Editing a nanobody against dehydrogenase/reductase SDR family member 4

The target was dehydrogenase/reductase SDR family member 4, an enzyme of the short-chain dehydrogenase/reductase family. The site consisted mostly of loops, with a few residues from helices and strands.

Target sequence: MSTKLNGKVAVITASTEGIGLAIAKRLASDGASVVISSRKLKKVTKAVDLLKKMGYQQVYGCRCHIGVAEDRKNLFRETMSIFGRIDIFVSNAAVNPFLGKILDCPQQVWDKIFDINVRAPFLMVKDAVPLIKKSQGGSVVFISSVAAYNPMRKIGAYSVSKTALLGLTKVLSQSLIEDNIRVNCVAPGVVETKSSRTIIAGNKTILEEIPLNRVAAPEEIAAVVSFLVSDDASYVSGETVTVAGGMISHL

Starting nanobody sequence: EVQLQASGGGLVQAGGSLRLSCAASGSFIGIVQWAWYRQSPGKERELVAKSTSRGTSYADSVKGRFTISNDAAKNTVDLQMNSLKPEDTAVYYCNAQPIIFASGGLWLESVWGQGTQVTVSS

The predicted pose of the binder on its target:
């Protein structure tokens, strides 16, 4: 696609499927070397093989559970061993093991949501910053959600955790100015699956809360991440970009 | 993961009524659209009725005779079919479009129930 990320190394968490895989594909197509990671080695291997079949040879896979300190440190250690630098960190991993009213969320589940969705992303940035500084700067992107702005009633704890990433983005963007590291956030809306792409009998599904009247393709989220990590976004830091077809809160 | 269970079909005389029901189970955040489709032998599946947050709509051939309604608390959709005609004979399918959490994000799915036969004798 382009050469705008030639010579750059990107680490993307939870990048074996979904939005994370679309981000990895896009950054690779822009010329970056990419590190694929997720909790399951088999999924990591499959995603790496897919990208290599597409012609992207500077792809490395590493199993990483972001809730485990040694896994987080190992991910960056292996990245440095294979590629010798880190320029881009995309924090995409998240969990939501509970659907229900927020006051029914068990304490242990609440703690898990915050551990994975907020604490681990922060700790990974803390581990990555010294390495990105060796590259004389770079970029960090958090993947939040429109649920951070417009929560859905069955995912309250998840929504709060995604709101926390908005504040983390702003504080880190200020704190990392002297390190030449930009920090931004992408808040995706609802994304399509292959099954939801099918239009039966020619009738269009009406998605009233989404002004563009459709859900996004994963590639549309990845395109915004590509912009934010590129030199074209050199004056963009501390911002959250909603990518949700115009889906907005009441105000 | 999301499953639809349809019920309520059968044999009825022309002019009679039937009520179809469809229940959703599994893991989902909410359902943004419910629909009923039908398919007669040798024909393509056609939209009969749909329900969204903006309201309901109906195929011209069933307006005034069929009513779609849903119960968010039970995660069910019903189709009340009145003044049935032999032309309404078909296999009826419910469809739902849930928002689910998967792969760290929010995804729109499209899920189908099994068909239920409605036969209207003259």
């Amino acid at each position: 696609m382009s050469t705008k990320l030639n010579g750059k190394v990107a680490v993307i968490t939870a990048s074996t499927e979904g939005i994370g895989l679309a981000i990895a594909k896009r950054l690779a197509s822009d010329g970056a070397s990419v590190v694929i990671s997720s909790r399951k080695l088999k999924k990591v291997t499959k995603a790496v093989d897919l990208l290599k079949k597409m012609g992207y040879q500077q792809v490395y896979g590493c199993r990483c559970h972001i809730g485990v300190a040694e896994d987080r440190k190992n991910l960056f250690r292996e990245t440095m061993s294979i590629f010798g630098r880190i320029d881009i960190f995309v924090s995409n991993a998240a969990v939501n093991p509970f659907l229900g009213k927020i006051l029914d969320c068990p304490q242990q589940v609440w703690d898990k949501i915050f551990d994975i969705n907020v604490r681990a992303p922060f700790l990974m940035v803390k581990d990555a910053v010294p390495l990105i500084k060796k590259s004389q700067g770079g970029s960090v992107v958090f993947i939040s959600s429109v649920a951070a702005y417009n929560p859905m009633r069955k995912i309250g704890a998840y929504s709060v955790s995604k709101t926390a990433l908005l504040g983390l983005t702003k504080v880190l963007s200020q704190s990392l100015i002297e390190d030449n590291i930009r920090v931004n956030c992408v808040a995706p809306g609802v994304v399509e699956t292959k099954s939801s792409r099918t239009i039966i009998a020619g009738n269009k599904t009406i998605l009233e809360e989404i002004p563009l009247n459709r859900v996004a393709a994963p590639e549309e989220i990845a395109a915004v991440v590509s912009f934010l990590v590129s030199d074209d976004a050199s004056y963009v830091s501390g911002e959250t970009v909603t990518v949700a077809g115009g889906m907005i809160s009441h105000l | 993961e999301v499953q639809l269970q349809a019920s309520g079909g059968g044999l009825v005389q022309a002019g009679g009524s039937l009520r179809l029901s469809c229940a959703a189970s599994g893991s989902f955040i909410g359902i943004v659209q419910w629909a009923w489709y039908r398919q007669s032998p040798g024909k393509e599946r056609e939209l009969v009725a749909k329900s969204t947050s903006r309201g309901t709509s109906y195929a011209d051939s069933v307006k005034g005779r069929f009513t779609i309604s849903n119960d968010a608390a039970k995660n069910t959709v019903d189709l009340q079919m009145n003044s049935l005609k032999p032309e309404d004979t078909a296999v009826y399918y419910c469809n739902a479009q849930p928002i689910i959490f998967a792969s760290g994000g929010l995804w729109l799915e499209s899920v189908w129930g099994q068909g239920t036969q409605v036969t209207v004798s003259s």

No experiment stands behind these structures or binding outcomes; all are computed predictions. Numbering is sequential along each chain and follows no antibody scheme.

In the starting model, the nanobody's third binding loop, CDR3, ran along target residues Val190 to Ser196 and reached Glu17 and Tyr158. CDR1 touched target Ile155, Thr205 and Leu207, while CDR2 and the framework met the target loop from Ile200 to Glu208. Each mutant was compared with the baseline, the best design up to that point.

Mutant 1. Binder isoleucine 29 was changed to serine, lysine 50 to asparagine and phenylalanine 101 to glutamate. Ile29 in CDR1 had rested on target Ile155, Lys50 in CDR2 had grazed Lys204 and Ile206, and Phe101 in CDR3 had lain against Val95, Asn96 and Tyr158. With these edits made, the nanobody was predicted to bind far worse, and the baseline stayed. No reliable bound arrangement emerged. Making two hydrophobic contact residues polar may have been costly, but no single edit could be blamed.

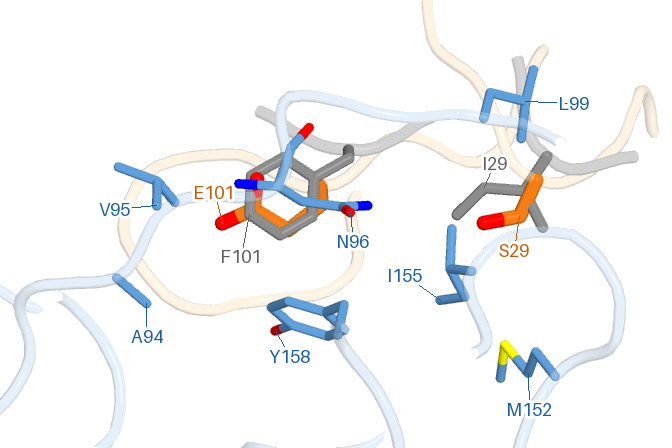
Isoleucine 29 to serine and phenylalanine 101 to glutamate near target Asn96, Ile155 and Tyr158, with old side chains gray, new ones orange and target residues blue. In every panel, a dashed line is a polar contact in that particular model; the discussion ignores those that don't recur across predictions.

Mutant 2. In CDR3, phenylalanine 101 was changed to leucine and glycine 105 to glutamine. Phe101 had touched target Val95, Asn96 and Tyr158, while Gly105 had scarcely reached Tyr158. In the predictions, the pair appeared to boost binding, and it became the baseline. Leu101 kept target Asn96 and Tyr158 and traded Val95 for Ile155. Gln105 reached target Ile19, although binder Trp107 lost target Pro218. Glutamine may have filled space that glycine left empty, but its effect was not separated from leucine's.

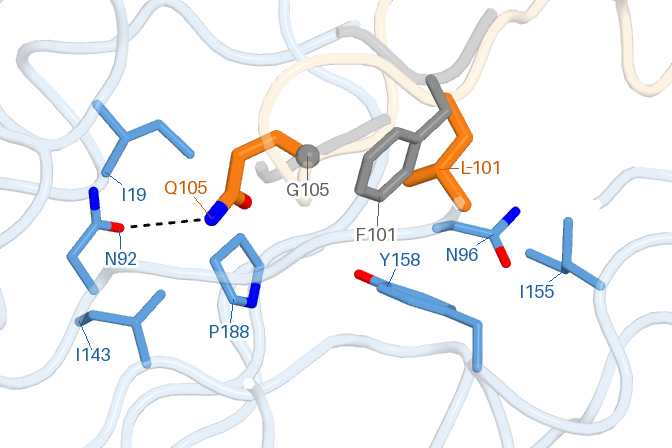
Phenylalanine 101 to leucine and glycine 105 to glutamine, with target Ile19, Asn96, Ile155 and Tyr158.

Mutant 3. Binder isoleucine 29 was changed to methionine and serine 110 to tyrosine. Ile29 had sat against target Met152 and Ile155, with its backbone hydrogen-bonded to Lys154. Ser110 in CDR3 had brushed target Ser195 and Ser196. Introducing both edits sharply lowered predicted binding, so neither was kept. The nanobody could not be placed with confidence, leaving no contacts to explain the result.

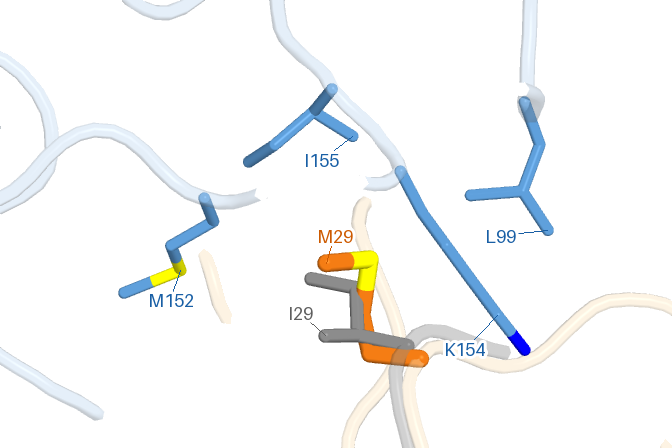
Isoleucine 29 to methionine beside target Met152, Lys154 and Ile155.

Mutant 4. The edit was tryptophan 107 to tyrosine in CDR3, where tryptophan had contacted target Gly18, Val191, Glu192 and Thr193. Here the edit raised predicted binding and was carried forward. Tyr107 gave up Glu192, kept the others, and both touched target Ile19 and hydrogen-bonded to its backbone. Binder Gln105 also gained a hydrogen bond to the backbone of target Ser144. The smaller ring probably preserved useful packing while bringing a hydroxyl within reach of the target's main chain.

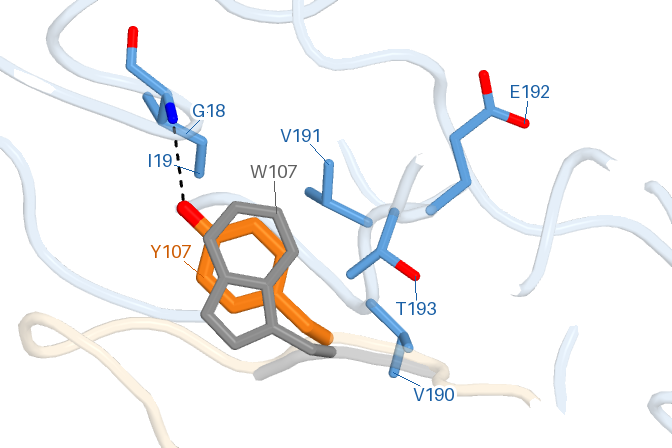
Tryptophan 107 to tyrosine among target Gly18, Ile19, Val191 and Thr193.

Mutant 5. Binder isoleucine 29 was changed to tryptophan. Ile29 had leaned on target Ile155 and bonded through its backbone to Lys154. With this edit made, the nanobody was expected to bind worse, and isoleucine stayed. Trp29 kept that bond, added one to the backbone of target Arg153 and lay against Met152 and Lys154, but left Ile155. Elsewhere, binder Leu108 gained contact with target Thr205. A compact fit against Ile155 may have been worth more than the added contacts.

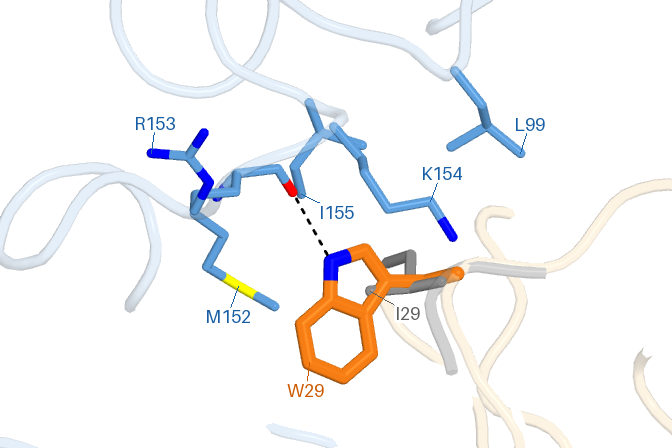
Isoleucine 29 to tryptophan beside target Met152, Arg153, Lys154 and Ile155.

Mutant 6. The edits were threonine 52 to phenylalanine in CDR2 and glutamine 97 to aspartate in CDR3. Thr52 had rested on target Ile206, and Gln97 had touched and hydrogen-bonded to Thr205. By computation, the pair appeared to boost binding, and both entered the baseline. The new residues kept the same partners. Binder Gln33 gained a hydrogen bond to the backbone of target Ile206, while binder Arg54 lost contact with that residue. Phenylalanine plausibly covered the hydrophobic isoleucine better than threonine had, though neither edit was tested alone.

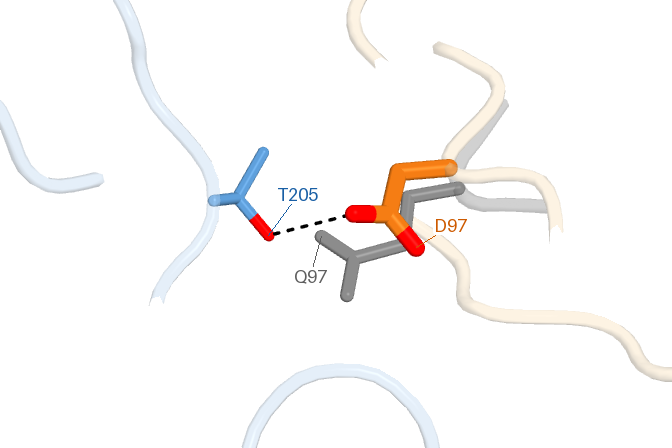
Glutamine 97 to aspartate next to target Thr205.

Mutant 7. Arginine 54 was changed to lysine in CDR2, along with serine 103 to phenylalanine and glutamate 109 to aspartate in CDR3. Arg54 had met target Glu208 through packing, a backbone hydrogen bond and a salt bridge. Ser103 had hydrogen-bonded to target Glu17, and Glu109 to Thr193 and Ser195. Introducing the edits raised predicted binding, and all were kept. Lys54 lost the salt bridge but retained the other contacts, Phe103 lay against Glu17, and Asp109 held only Thr193. Binder Tyr37 gained a hydrogen bond to the backbone of target Ile200, and Leu101 regained target Ile155, while binder Val32 left target Leu207 and Ser110 lost a bond to Ser195. Better packing may have outweighed the lost polar contacts, but the cause was unclear.

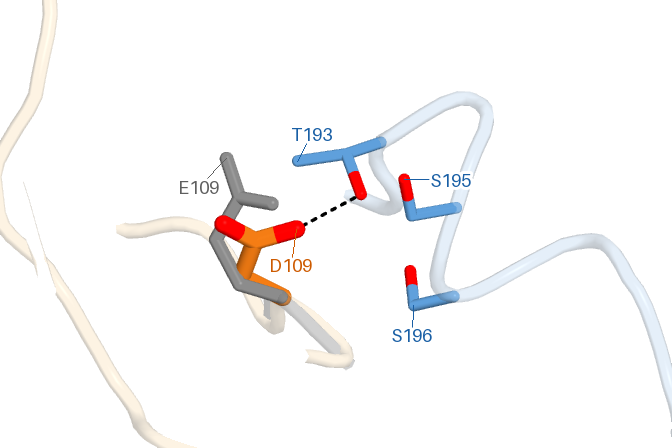
Glutamate 109 to aspartate near target Thr193, Ser195 and Ser196.

Mutant 8. In CDR3, leucine 106 was changed to serine. Leu106 had nestled against target Met152 and Val190 and paired backbone to backbone with Val191. Here the edit greatly lowered predicted binding and was dropped. Ser106 kept the backbone bond but lost both side-chain contacts, and binder Tyr37 lost its bond to target Ile200. Serine was probably too small and polar to cover this hydrophobic patch.

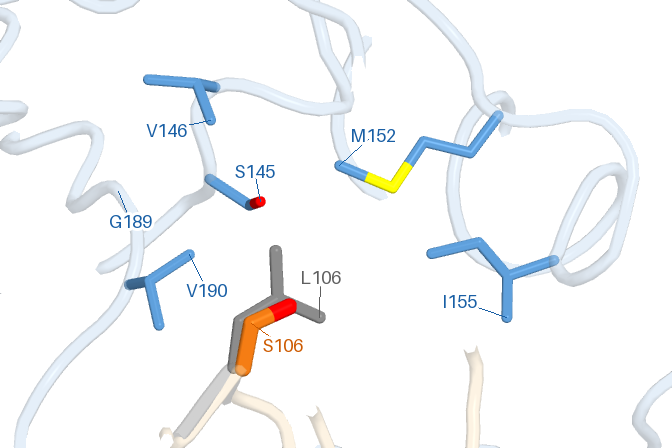
Leucine 106 to serine among target Val146, Met152, Ile155 and Val190.

Mutant 9. The edit was serine 27 to leucine in CDR1, where serine had only skimmed target Leu99. With it made, the nanobody was predicted to bind far worse, and the baseline stood. Leu27 did settle against Leu99, and binder Leu108 reached target Ile200. However, binder Gln33 lost its contacts with target Thr205 and Ile206, and Tyr37 its bond to Ile200. The local gain may have shifted the nanobody away from more useful contacts.

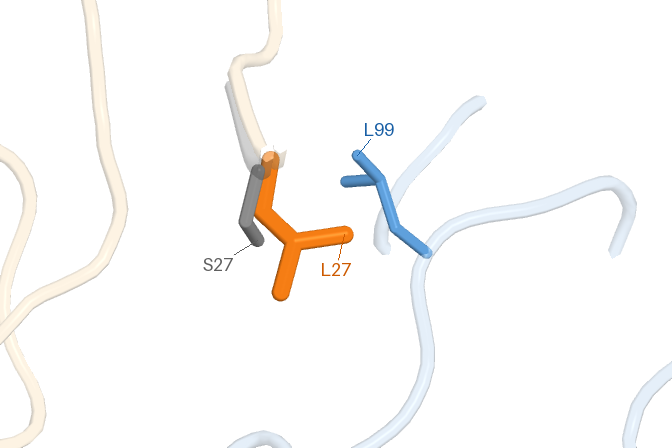
Serine 27 to leucine next to target Leu99.

Mutant 10. Binder phenylalanine 103 was changed back to serine, and serine 110 to glycine. Phe103 had lain on target Glu17, and Ser110 against Ser195 and Ser196. In the models, the pair appeared to compromise binding severely and was set aside. Ser103 hydrogen-bonded to Glu17, but Gly110 hardly reached its neighbours. Binder Tyr37 lost its bond to target Ile200, and Leu108 its contact with Thr205. Reduced packing or a more flexible loop could have been responsible.

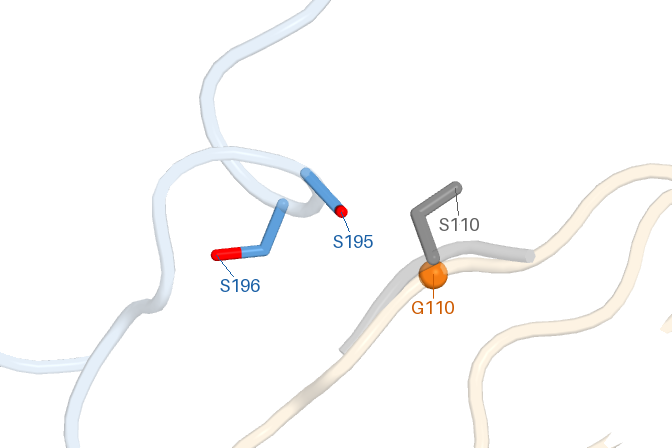
Serine 110 to glycine beside target Ser195 and Ser196.

Mutant 11. Binder phenylalanine 103 was changed to glycine and glutamine 105 to alanine. Phe103 had covered target Glu17, while Gln105 had touched Ile19 and bonded to the Ser144 backbone. Introducing the pair lowered predicted binding, so the baseline remained. Gly103 merely grazed target Asn92 and Ala94, as Ala105 did Ile19 and Tyr158. The shortened residues probably left gaps that a new hydrogen bond from binder Gln33 to target Asn203 could not offset.

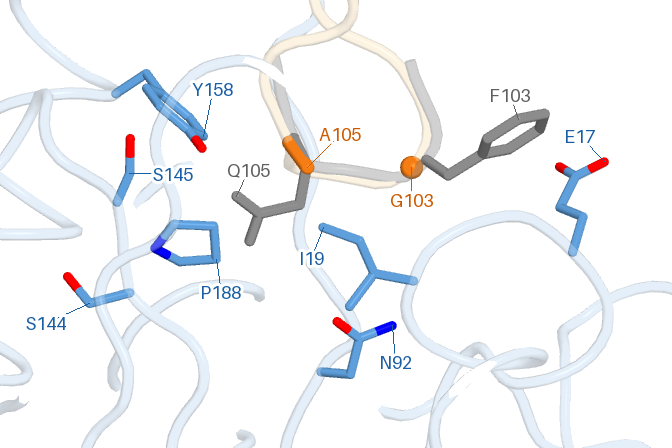
Phenylalanine 103 to glycine and glutamine 105 to alanine, with target Glu17, Ile19, Asn92 and Ser144.

Mutant 12. Binder lysine 50 was changed to arginine and leucine 108 to phenylalanine. Lys50 had hydrogen-bonded to target Asn203 and the Lys204 backbone. Leu108 in CDR3 had fitted against target Ser196, Thr205 and Val215, with backbone bonds to Val191, Thr193 and Ser196. Here the edits lowered predicted binding steeply and were discarded. Both positions kept their contacts, and Phe108 added target Leu207. Yet binder Tyr37 and Lys54 lost bonds to target Ile200 and Glu208, and Ser110 drew away from Ser195. Extra bulk at either position may have displaced these neighbours.

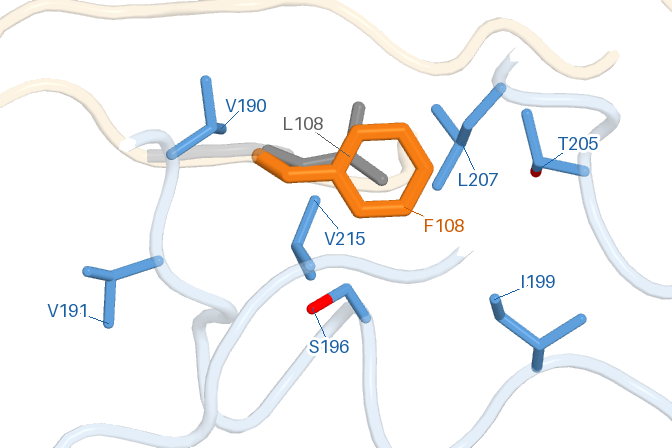
Leucine 108 to phenylalanine among target Ser196, Thr205, Leu207 and Val215.

Mutant 13. Binder phenylalanine 103 was changed to glutamine and leucine 108 to asparagine. Phe103 had touched target Glu17, and Leu108 had met Ser196, Thr205 and Val215. With both edits made, the nanobody was expected to bind far worse, and neither was retained. Gln103 touched and hydrogen-bonded to Glu17, while Asn108 bonded to Thr205 but lost Ser196. Binder Gln33 lost its bond to target Ile206, and Tyr37 parted from Ile200. A polar amide may have suited leucine's partly hydrophobic niche poorly, although the edit at 103 could also have contributed.

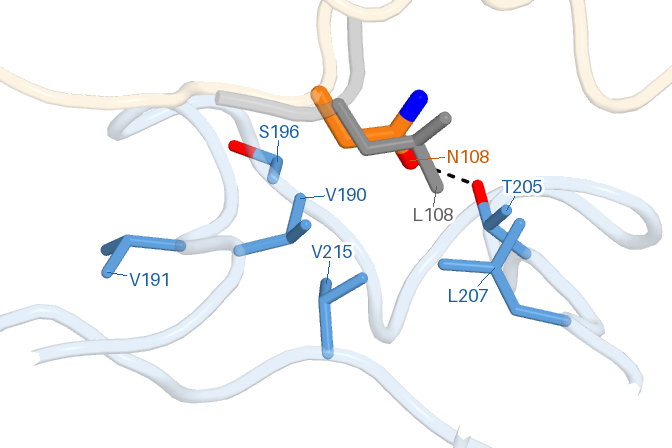
Leucine 108 to asparagine among target Val191, Ser196, Thr205 and Val215.

Mutant 14. Binder tyrosine 107 was changed to arginine. Tyr107 had rested on target Val191 and Thr193 and bonded to the Ile19 backbone. In the predictions, the edit appeared to compromise binding, and tyrosine stayed. Arg107 retained only Thr193. Binder Gln105 switched its hydrogen bond from the backbone of target Ser144 to that of Ile19, and Asp109 no longer lay against Thr193. A flexible, charged chain probably could not replace the ring's packing on Val191.

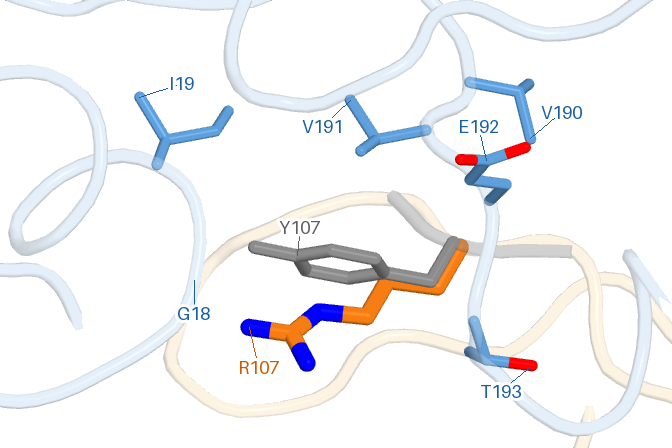
Tyrosine 107 to arginine near target Ile19, Val191 and Thr193.

The best design was mutant 7, which had a confidently modelled interface and was predicted to bind far better than the start. It carried threonine 52 to phenylalanine, arginine 54 to lysine, glutamine 97 to aspartate, phenylalanine 101 to leucine, serine 103 to phenylalanine, glycine 105 to glutamine, tryptophan 107 to tyrosine and glutamate 109 to aspartate.

Final nanobody sequence: EVQLQASGGGLVQAGGSLRLSCAASGSFIGIVQWAWYRQSPGKERELVAKSFSKGTSYADSVKGRFTISNDAAKNTVDLQMNSLKPEDTAVYYCNADPIILAFGQLYLDSVWGQGTQVTVSS

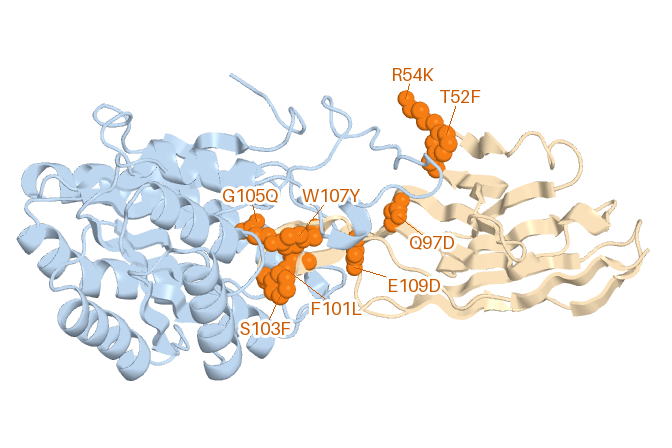
The whole final complex, with the target pale blue, the binder pale orange and side chains that differ from the start as orange spheres.

The predictions favored a binder whose CDR3 paired its backbone with target Val191 and Thr193 and surrounded that pairing with well-fitted side chains. Single edits gave the clearest preferences: hydrophobic leucine at binder position 106 for target Met152 and Val190, tyrosine at 107 for Val191 and the Ile19 backbone, compact isoleucine at 29 for Ile155, and small serine at 27.

Combined edits supported, less directly, leucine at binder positions 101 and 108, phenylalanine at 52 and 103, glutamine at 105, aspartate at 97 and 109, lysine at 50 and 54, and serine at 110. Binder Gln33, Tyr37 and Lys50 helped hold the target loop from Ile200 to Glu208 through hydrogen bonds. The predictions disfavored trimming the CDR3 side chains that lay against the target, making its hydrophobic residues polar, and adding bulk at 27 or 29. A new local contact was often a poor trade when existing ones were lost.